# A three-helix minibinder against a Penicillium RNase III domain

The target is an RNase III domain-containing protein from Penicillium.

Target sequence: MEELQDRLGYHFNSTPLLEEALHPAGTRPLQGNKRLALVGDSVLSTSLLDEWYDTEDGDHILRKNACNKHLSCKGEACELDDFITGQPAQKGEITNGTRATTVEAILGAVWIDSGKNIHAVDRVKANLGIDR

Starting design: GKPPKKKIIKELNKLFQQLRRMLDDIKDRMGGGEFKRRRDIDDRIRDILRFAERLLRIFDEDEDDFDEDDYEFFDLKEALEAIITVLKQKLRKS

The two are predicted to dock like this:
């Protein structure tokens, strides 16, 4: 857990939030990280609106970062598979969809745990490679 | 009588998805170079924010019908509040 937090660039005040984020839906609890993923997807999607404004690569950044495949690749590069808990991935490879949902859930957890600090979310986005 | 909880959640989710489509549309138009001025983007963000705040008022009006076990209602509300907070920050950036 501390190794993952070091890689994210964020240390949780409430580690149960990070634990919730790392538990995919479909097992116990059945909802898993769906709440956090919804929040994180919402924050990420809205946060990316103005990055185009300030760079020549804005269009490219928005399309690249919104792709679920890209999010899963960034999660894999951070070795998230070792931290993901629960049943859906237990008998096979963790899917790109599950990795993407987990990344979104981590961002949602950071948003909540930080007290709605967009700079904390932006820092985790950068460490996950989403800003590029 | 009031509509069943499930019907209320379904309609709120429809409106939330409309909000999400508005966000996707502005991103697509930014990517296509359709905005010539920063003010044009800000005006579109203000339109989206007005829609989102109207939707939040509907959540607030319906909330008395739901309890904490109705997690779908409250999860949608939390996501909506996050969108509103970020949109307001975008308009206030210096």

The 94-residue binder lies against a mostly helical surface. Its helix 3 runs from target Arg35 past Ser42, Thr46 and Trp111 to Asp50. Helix 1 reaches from target Leu38 and Asp41 to Leu49 and Trp52, and helix 2 touches target Trp52 and Tyr53.

All structures and changes in binding described here are computational predictions, not observations. Each design is made from, and compared with, the best so far, called the reference. Mutations come in pairs, so individual roles must be inferred. Residues belong to the binder unless marked as the target's.

## Isoleucine 41 to valine, valine 86 to leucine

Ile41 in helix 2 rests on target Trp52 and Tyr53, and Val86 in helix 3 on target Thr46 and Trp111. The calculation disfavors this design. Val41 keeps only the tryptophan, while Leu86 trades target Trp111 for Val43 and Ile118. Losing these aromatic partners may outweigh the gains.

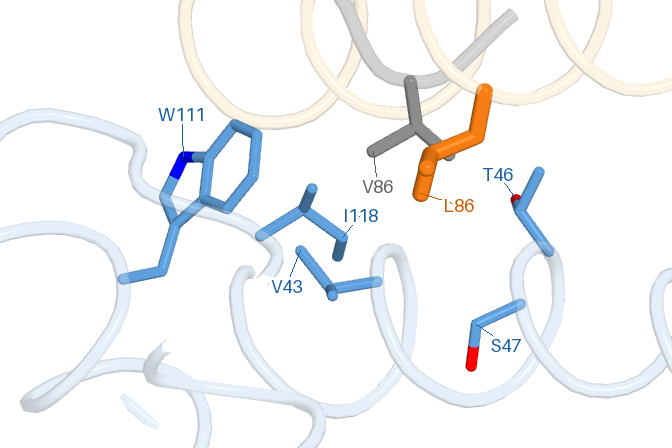
Valine 86 to leucine near target Val43, Thr46 and Trp111, with the old side chain gray, the new one orange and target residues blue. Here and below, any dashes link polar atoms that lie close in one sampled model; only those that persist from model to model count as bonds in the text.

## Methionine 30 to arginine, aspartate 69 to glutamate

Met30 in helix 1 lies against target Leu49 and Trp52, whereas Asp69, in a loop, has no lasting target contact. This pair is favored and becomes the reference. Arg30 keeps the tryptophan contact and Glu69 gains none, so the contacts do not explain the improvement.

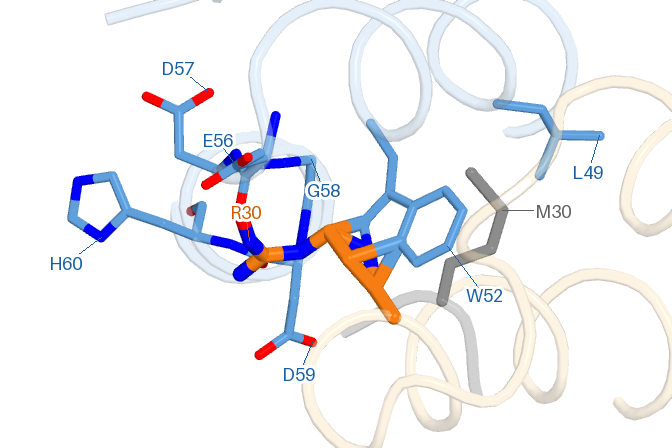
Methionine 30 to arginine near target Leu49, Trp52 and Asp59.

## Lysine 27 to valine, glycine 31 to arginine

In this reference, helix 1 touches target Asp59 through Lys27, while Gly31 has no steady partner. The calculation favors the design, and both mutations carry forward. Val27 meets target Asp59 and Leu62, and Arg31 forms a salt bridge with that aspartate. Arg30 also gains hydrogen bonds to the backbone of target Trp52 and Tyr53. Nonpolar packing beside a new charge pair plausibly helps.

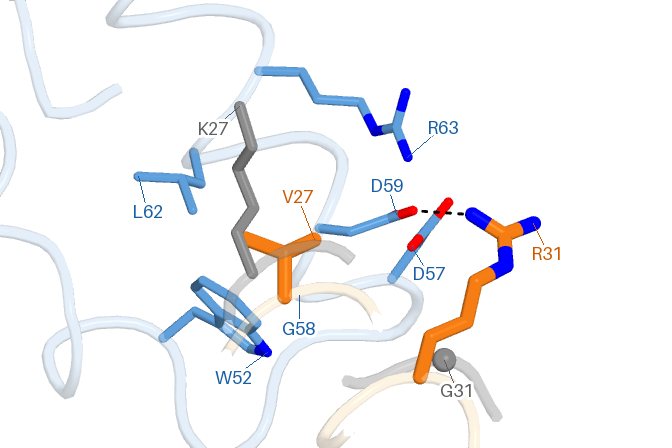
Lysine 27 to valine and glycine 31 to arginine near target Asp59 and Leu62.

## Arginine 30 to glutamine, leucine 76 to arginine

Arg30 both contacts and hydrogen-bonds to target Trp52 and Tyr53, and Leu76 in helix 3 grazes target Leu38. The calculation shows no clear preference, so the reference stands. Gln30 loses the hydrogen bonds but stays on the tryptophan, and Arg76 remains peripheral. New packing by Arg38 and Ile45 may compensate.

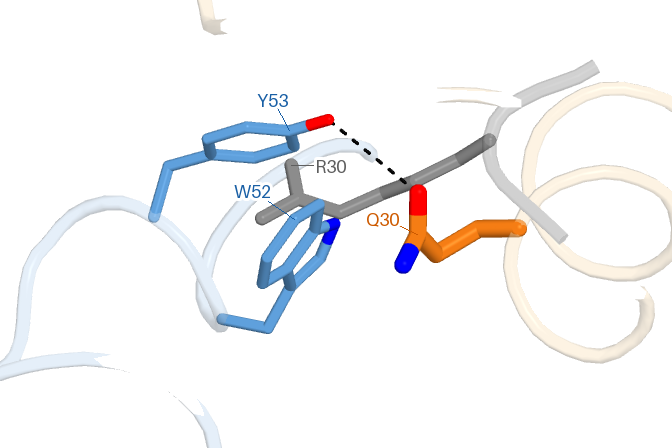
Arginine 30 to glutamine beside target Trp52 and Tyr53.

## Isoleucine 83 to tyrosine, lysine 90 to arginine

In helix 3, Ile83 sits on target Ser42, while Lys90 pairs with target Asp50 and hydrogen-bonds to the backbone of target Ser47. The design is disfavored. Tyr83 extends to target Thr46, and Arg90 bridges to target Asp50 and Asp122. However, the binder shifts, and Phe16, Ile26 and Val27 lose hydrophobic contacts. Extra bulk on helix 3 may unseat helix 1.

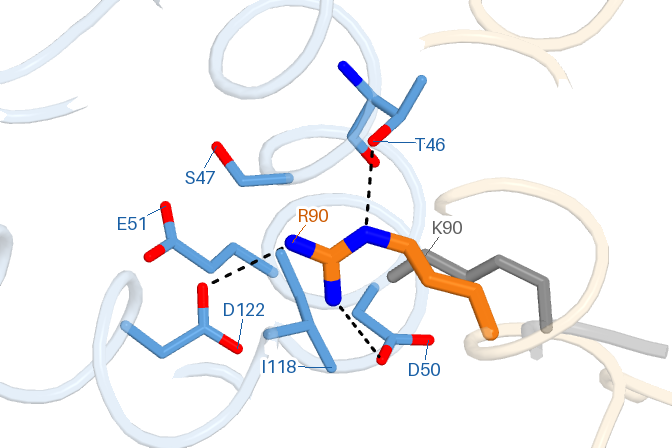
Lysine 90 to arginine near target Thr46, Asp50 and Asp122.

## Leucine 23 to isoleucine, lysine 90 to glutamine

Leu23 in helix 1 touches target Leu49, and Lys90 holds its salt bridge to target Asp50. Favored by the calculation, this design becomes the reference. Ile23 adds target Thr46, and Val27 settles onto target Leu48 and Leu49. Gln90 gives up the salt bridge but hydrogen-bonds to the backbone of target Thr46. Better seating of helix 1 may matter more than that charge pair.

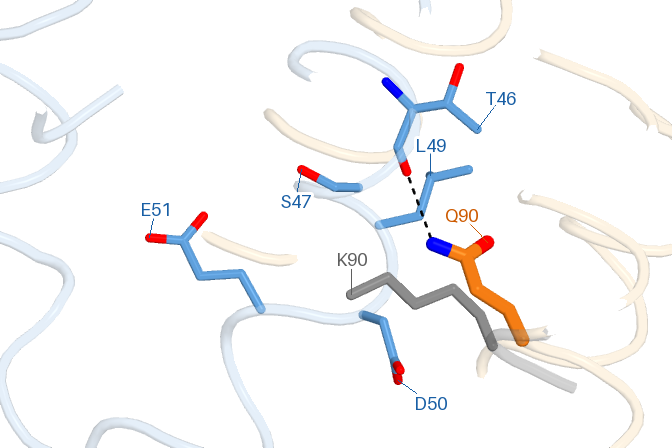
Lysine 90 to glutamine near target Thr46, Ser47 and Asp50.

## Arginine 37 to glutamine, lysine 93 to glutamate

Arg37, in a loop, brushes target Trp52, and Lys93 at the end of helix 3 pairs with target Asp50. Predicted binding is essentially unchanged, and the reference stays. Gln37 remains marginal, while Glu93 puts like charges close together. Water and a mobile helix end may soften the repulsion.

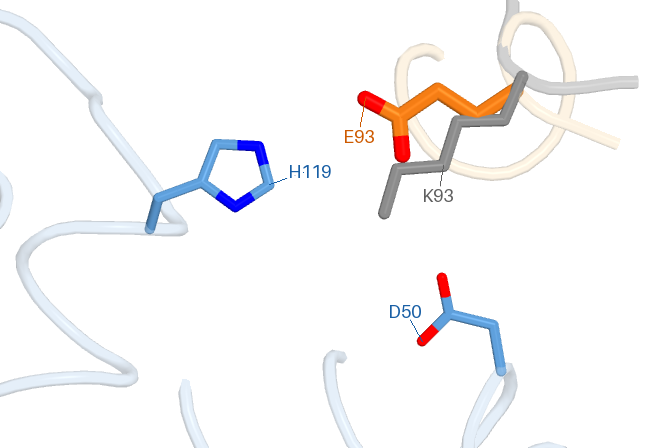
Lysine 93 to glutamate near target Asp50 and His119.

## Arginine 20 to lysine, tyrosine 71 to phenylalanine

Arg20 in helix 1 forms a salt bridge with target Asp41 and a hydrogen bond with target Ser45. Tyr71 in helix 3 rests on target Gln31. The design is neither favored nor disfavored and is not kept. Lys20 retains only the salt bridge, and Phe71 nearly loses contact. Positive charge may be sufficient at position 20.

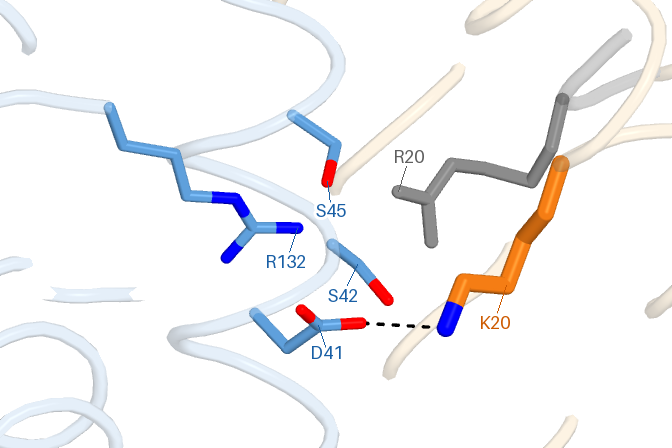
Arginine 20 to lysine near target Asp41 and Ser45.

## Arginine 39 to phenylalanine, alanine 82 to glutamine

Arg39 in helix 2 has no steady target partner, whereas Ala82 in helix 3 lies against target Trp111. The calculation strongly disfavors the pair. Phe39 gains no contact. Gln82 reaches target Val39 and hydrogen-bonds to the tryptophan, but Ile45 and Ile48 leave target Leu49. A longer residue may prop the binder away, although Phe39 could also disturb helix 2.

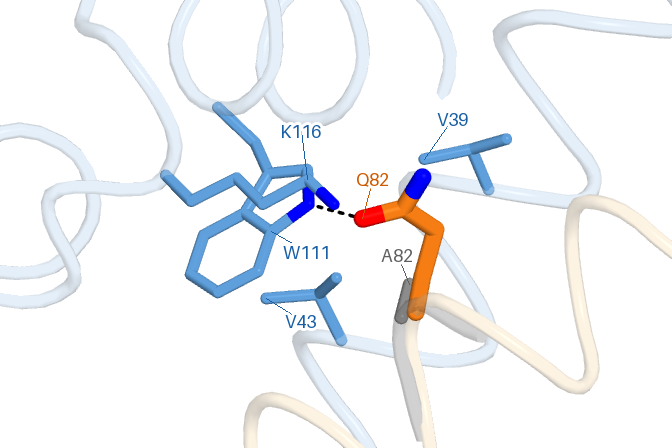
Alanine 82 to glutamine near target Val39 and Trp111.

## Phenylalanine 35 to serine, isoleucine 41 to valine

Phe35, in a loop, skims target Trp52, and Ile41 now only grazes target Leu49 and Trp52. This design is disfavored. Ser35 touches target Asp59 and Val41 the tryptophan, but Ile23 loses target Thr46 and Val27 loses target Leu49. The larger originals may support the binder's own packing.

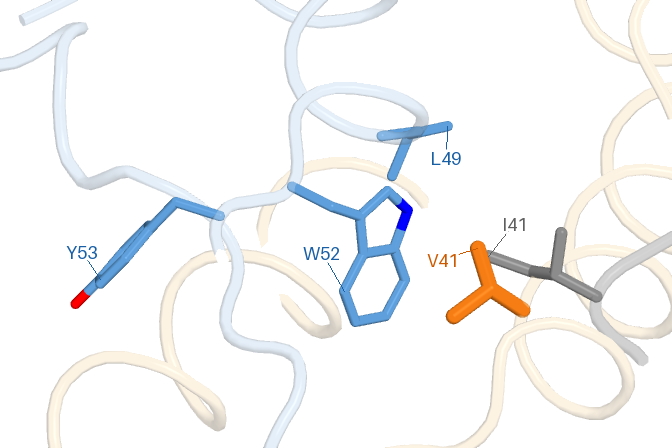
Isoleucine 41 to valine near target Leu49, Trp52 and Tyr53.

## Arginine 38 to lysine, isoleucine 83 to phenylalanine

Arg38 in helix 2 pairs with target Asp50 and leans on target Tyr53, while Ile83 covers target Ser42. The result is strongly disfavored. Lys38 keeps the tyrosine but loses the salt bridge, and Phe83 spreads onto target Thr46. Helix 1 loses contacts with target Leu48 and Leu49. As with tyrosine, a ring at position 83 may be too bulky.

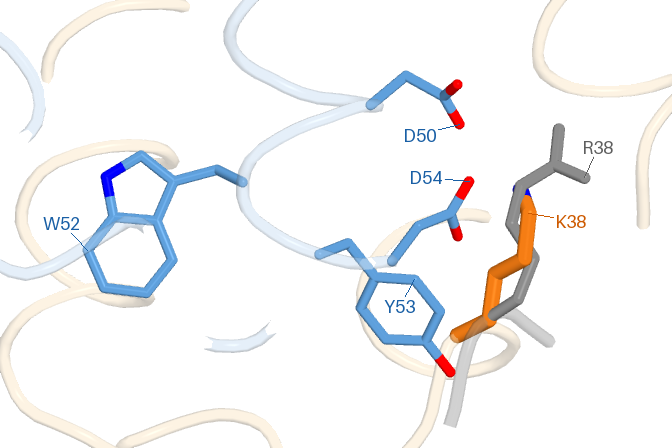
Arginine 38 to lysine near target Asp50 and Tyr53.

## Leucine 76 to serine, isoleucine 83 to arginine

Leu76 makes glancing contact with target Leu38, and Ile83 faces target Ser42. The calculation weighs heavily against this design. Ser76 stays marginal, and Arg83 hydrogen-bonds to target Ser42, Ser45 and Thr46, yet the binder shifts and helix 1 loses contacts. Those bonds probably cannot pay for fitting a long, charged group into a close interface.

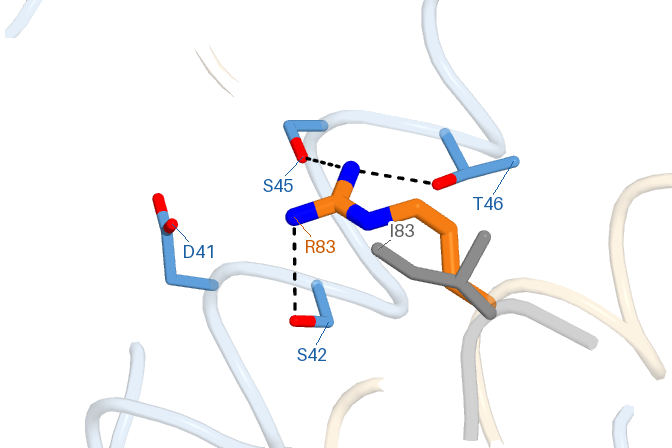
Isoleucine 83 to arginine near target Ser42, Ser45 and Thr46.

## Arginine 30 to methionine, arginine 31 to aspartate

In the current reference, both arginines pair with target Glu51. Arg30 also touches target Trp52 and hydrogen-bonds to the backbone of target Leu48, as Arg31 does to that of target Arg132. Replacing them is disfavored. The binder moves, with Met30 on target Leu49 and Arg63, and Asp31 paired with that arginine. This seems a poor exchange for the Glu51 bridges and lost helix 1 packing.

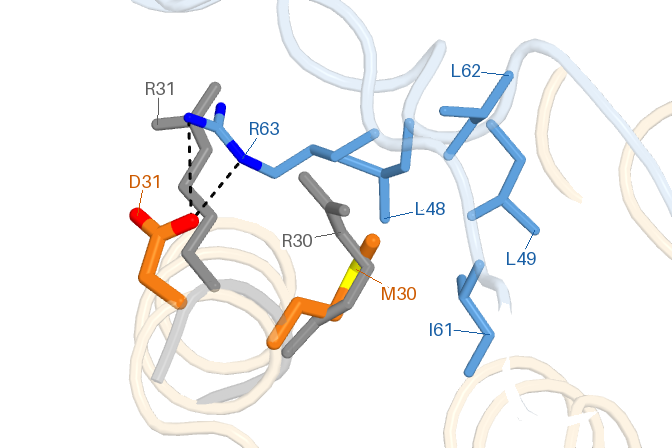
Arginine 30 to methionine and arginine 31 to aspartate near target Leu49 and Arg63, with the old binder laid onto the new pose.

## Lysine 36 to threonine, alanine 79 to methionine

Lys36, in a loop, brushes target Trp52, and Ala79 in helix 3 touches target Leu38. This combination is strongly disfavored. Thr36 has no steady contact, and Met79 keeps the leucine while Phe16 loses it. Methionine may crowd a space that alanine leaves for its neighbor.

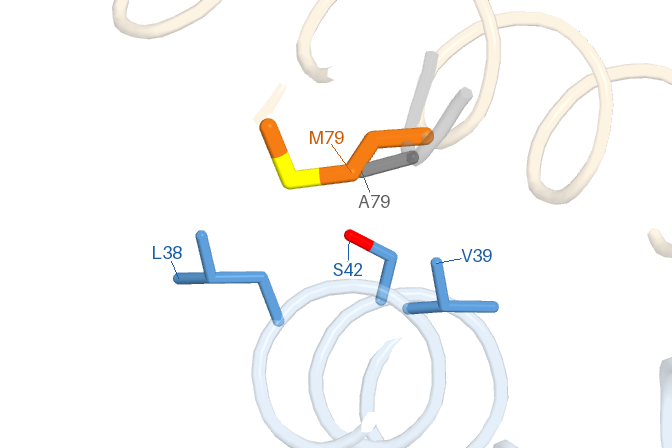
Alanine 79 to methionine near target Leu38, Val39 and Ser42.

## Arginine 30 to glutamate, alanine 79 to tyrosine

Arg30 links target Leu48, Glu51 and Trp52, while Ala79 meets target Leu38. The calculation strongly disfavors the design and finds no reliable placement, so new contacts cannot be assigned. Repulsion from target Glu51 and crowding at position 79 are both plausible causes.

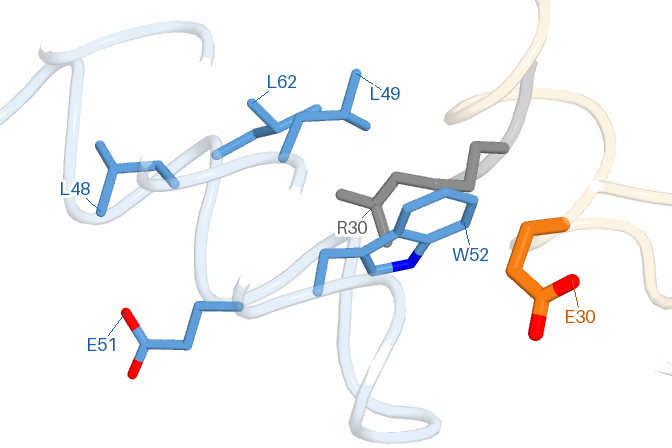
Arginine 30 to glutamate near target Leu48, Glu51 and Trp52.

## Isoleucine 26 to phenylalanine, valine 86 to leucine

Ile26 in helix 1 rests on target Leu49, and Val86 nestles among target Val43, Thr46 and Trp111. The pair is disfavored. Phe26 keeps its partner, but Ile48 loses that same leucine. Leu86 again leaves the tryptophan and reaches target Ile118, suggesting that the shorter valine fits better.

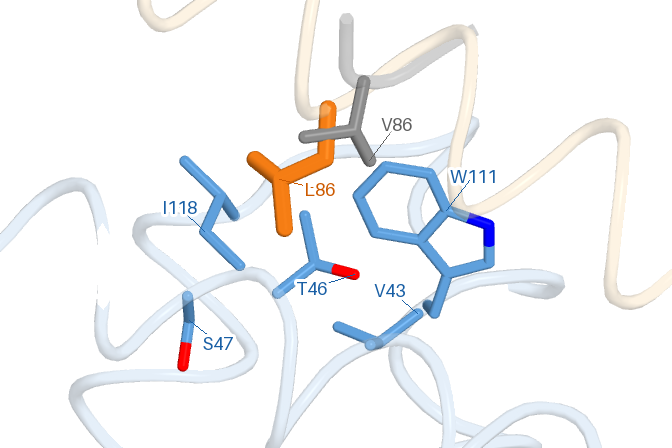
Valine 86 to leucine near target Thr46, Trp111 and Ile118.

## Arginine 31 to tyrosine, glutamate 78 to serine

Arg31 engages target Glu51 and Arg132, while Glu78 in helix 3 pairs with target Arg35 and touches target Val39. The calculation disfavors these mutations. Tyr31 lies on target Leu62 and Arg63, and Ser78 scarcely reaches the valine. Losing salt bridges at both ends of the interface is the likely cost.

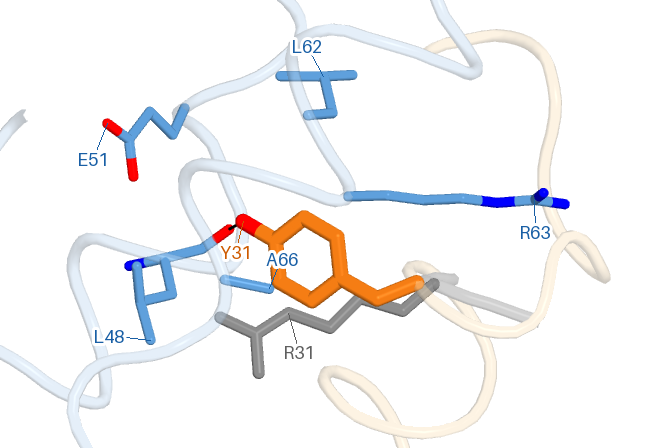
Arginine 31 to tyrosine near target Glu51, Leu62 and Arg63, with the old binder laid onto the new pose.

## Isoleucine 23 to histidine, arginine 30 to valine

Ile23 contacts target Thr46 and Leu49, and Arg30 spans target Leu48, Glu51 and Trp52. The design is strongly disfavored, and its position on the target is uncertain. Histidine may be too polar for its site, while valine lacks the reach and hydrogen bonding of arginine.

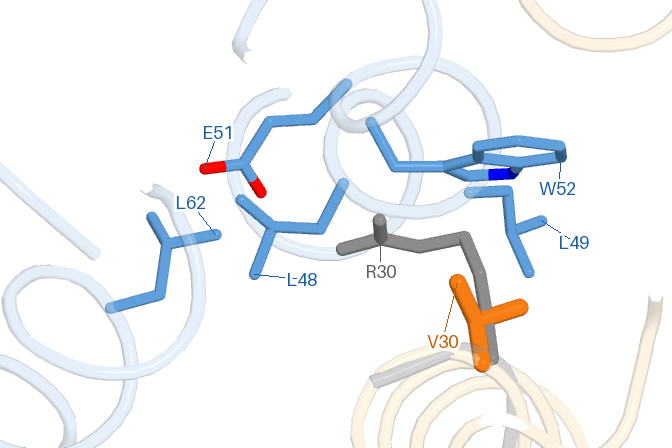
Arginine 30 to valine near target Glu51 and Trp52, with the variant laid onto the earlier design's pose.

## Arginine 30 to glutamate, isoleucine 48 to phenylalanine

Arg30 pairs with target Glu51, and Ile48 in helix 2 touches target Leu49. The calculation strongly disfavors this pair and yields no dependable arrangement. A second such outcome with Glu30 points toward charge repulsion, though Phe48 could also crowd the interface.

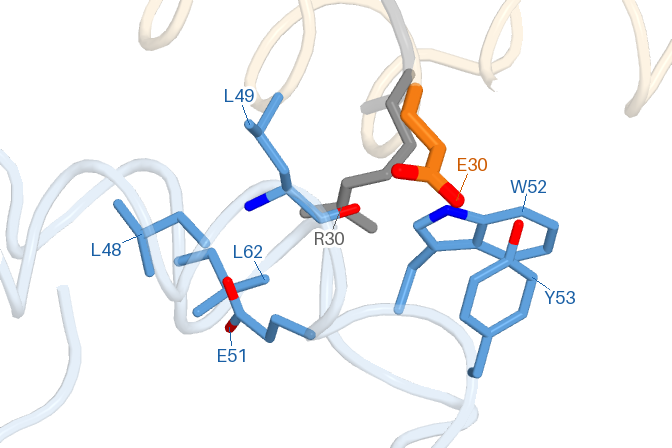
Arginine 30 to glutamate near target Leu49, Glu51 and Trp52, with the variant laid onto the earlier design's pose.

## What this target wants from a binder

The best design is the reference carrying Ile23, Val27, Arg30, Arg31, Glu69 and Gln90. The calculation strongly favors it over the start and models its interface confidently.

Final design: GKPPKKKIIKELNKLFQQLRRMIDDIVDRRRGGEFKRRRDIDDRIRDILRFAERLLRIFDEDEDDFDEEDYEFFDLKEALEAIITVLKQQLRKS

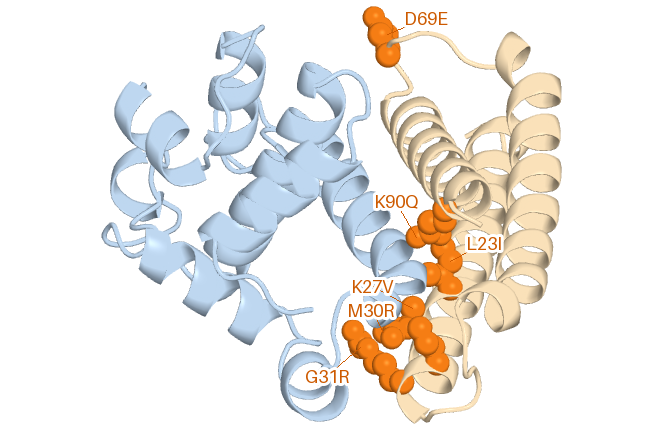
The final complex, with the target pale blue, the binder pale orange and side chains that differ from the start as orange spheres.

The predictions favor aliphatic side chains around target Leu49, supplied by Ile23, Ile26, Val27, Ile45 and Ile48. Along helix 3 they favor compact residues: Ala79 beside Phe16 on target Leu38, Ala82 and Val86 on target Trp111, and Ile83 on target Ser42.

Complementary charges border this core, with Arg30 and Arg31 at target Glu51, Arg38 at target Asp50, arginine or lysine 20 at target Asp41, and Glu78 at target Arg35. Neutral glutamine serves at position 90, and position 93 appears tolerant.

The predictions argue against enlarging positions 79, 82, 83 or 86, shortening Ile41, or placing acids at 30 or 31, although no mutation was tested alone. Above all, they favor keeping helices 1 and 3 seated together over adding hydrogen bonds that displace either one.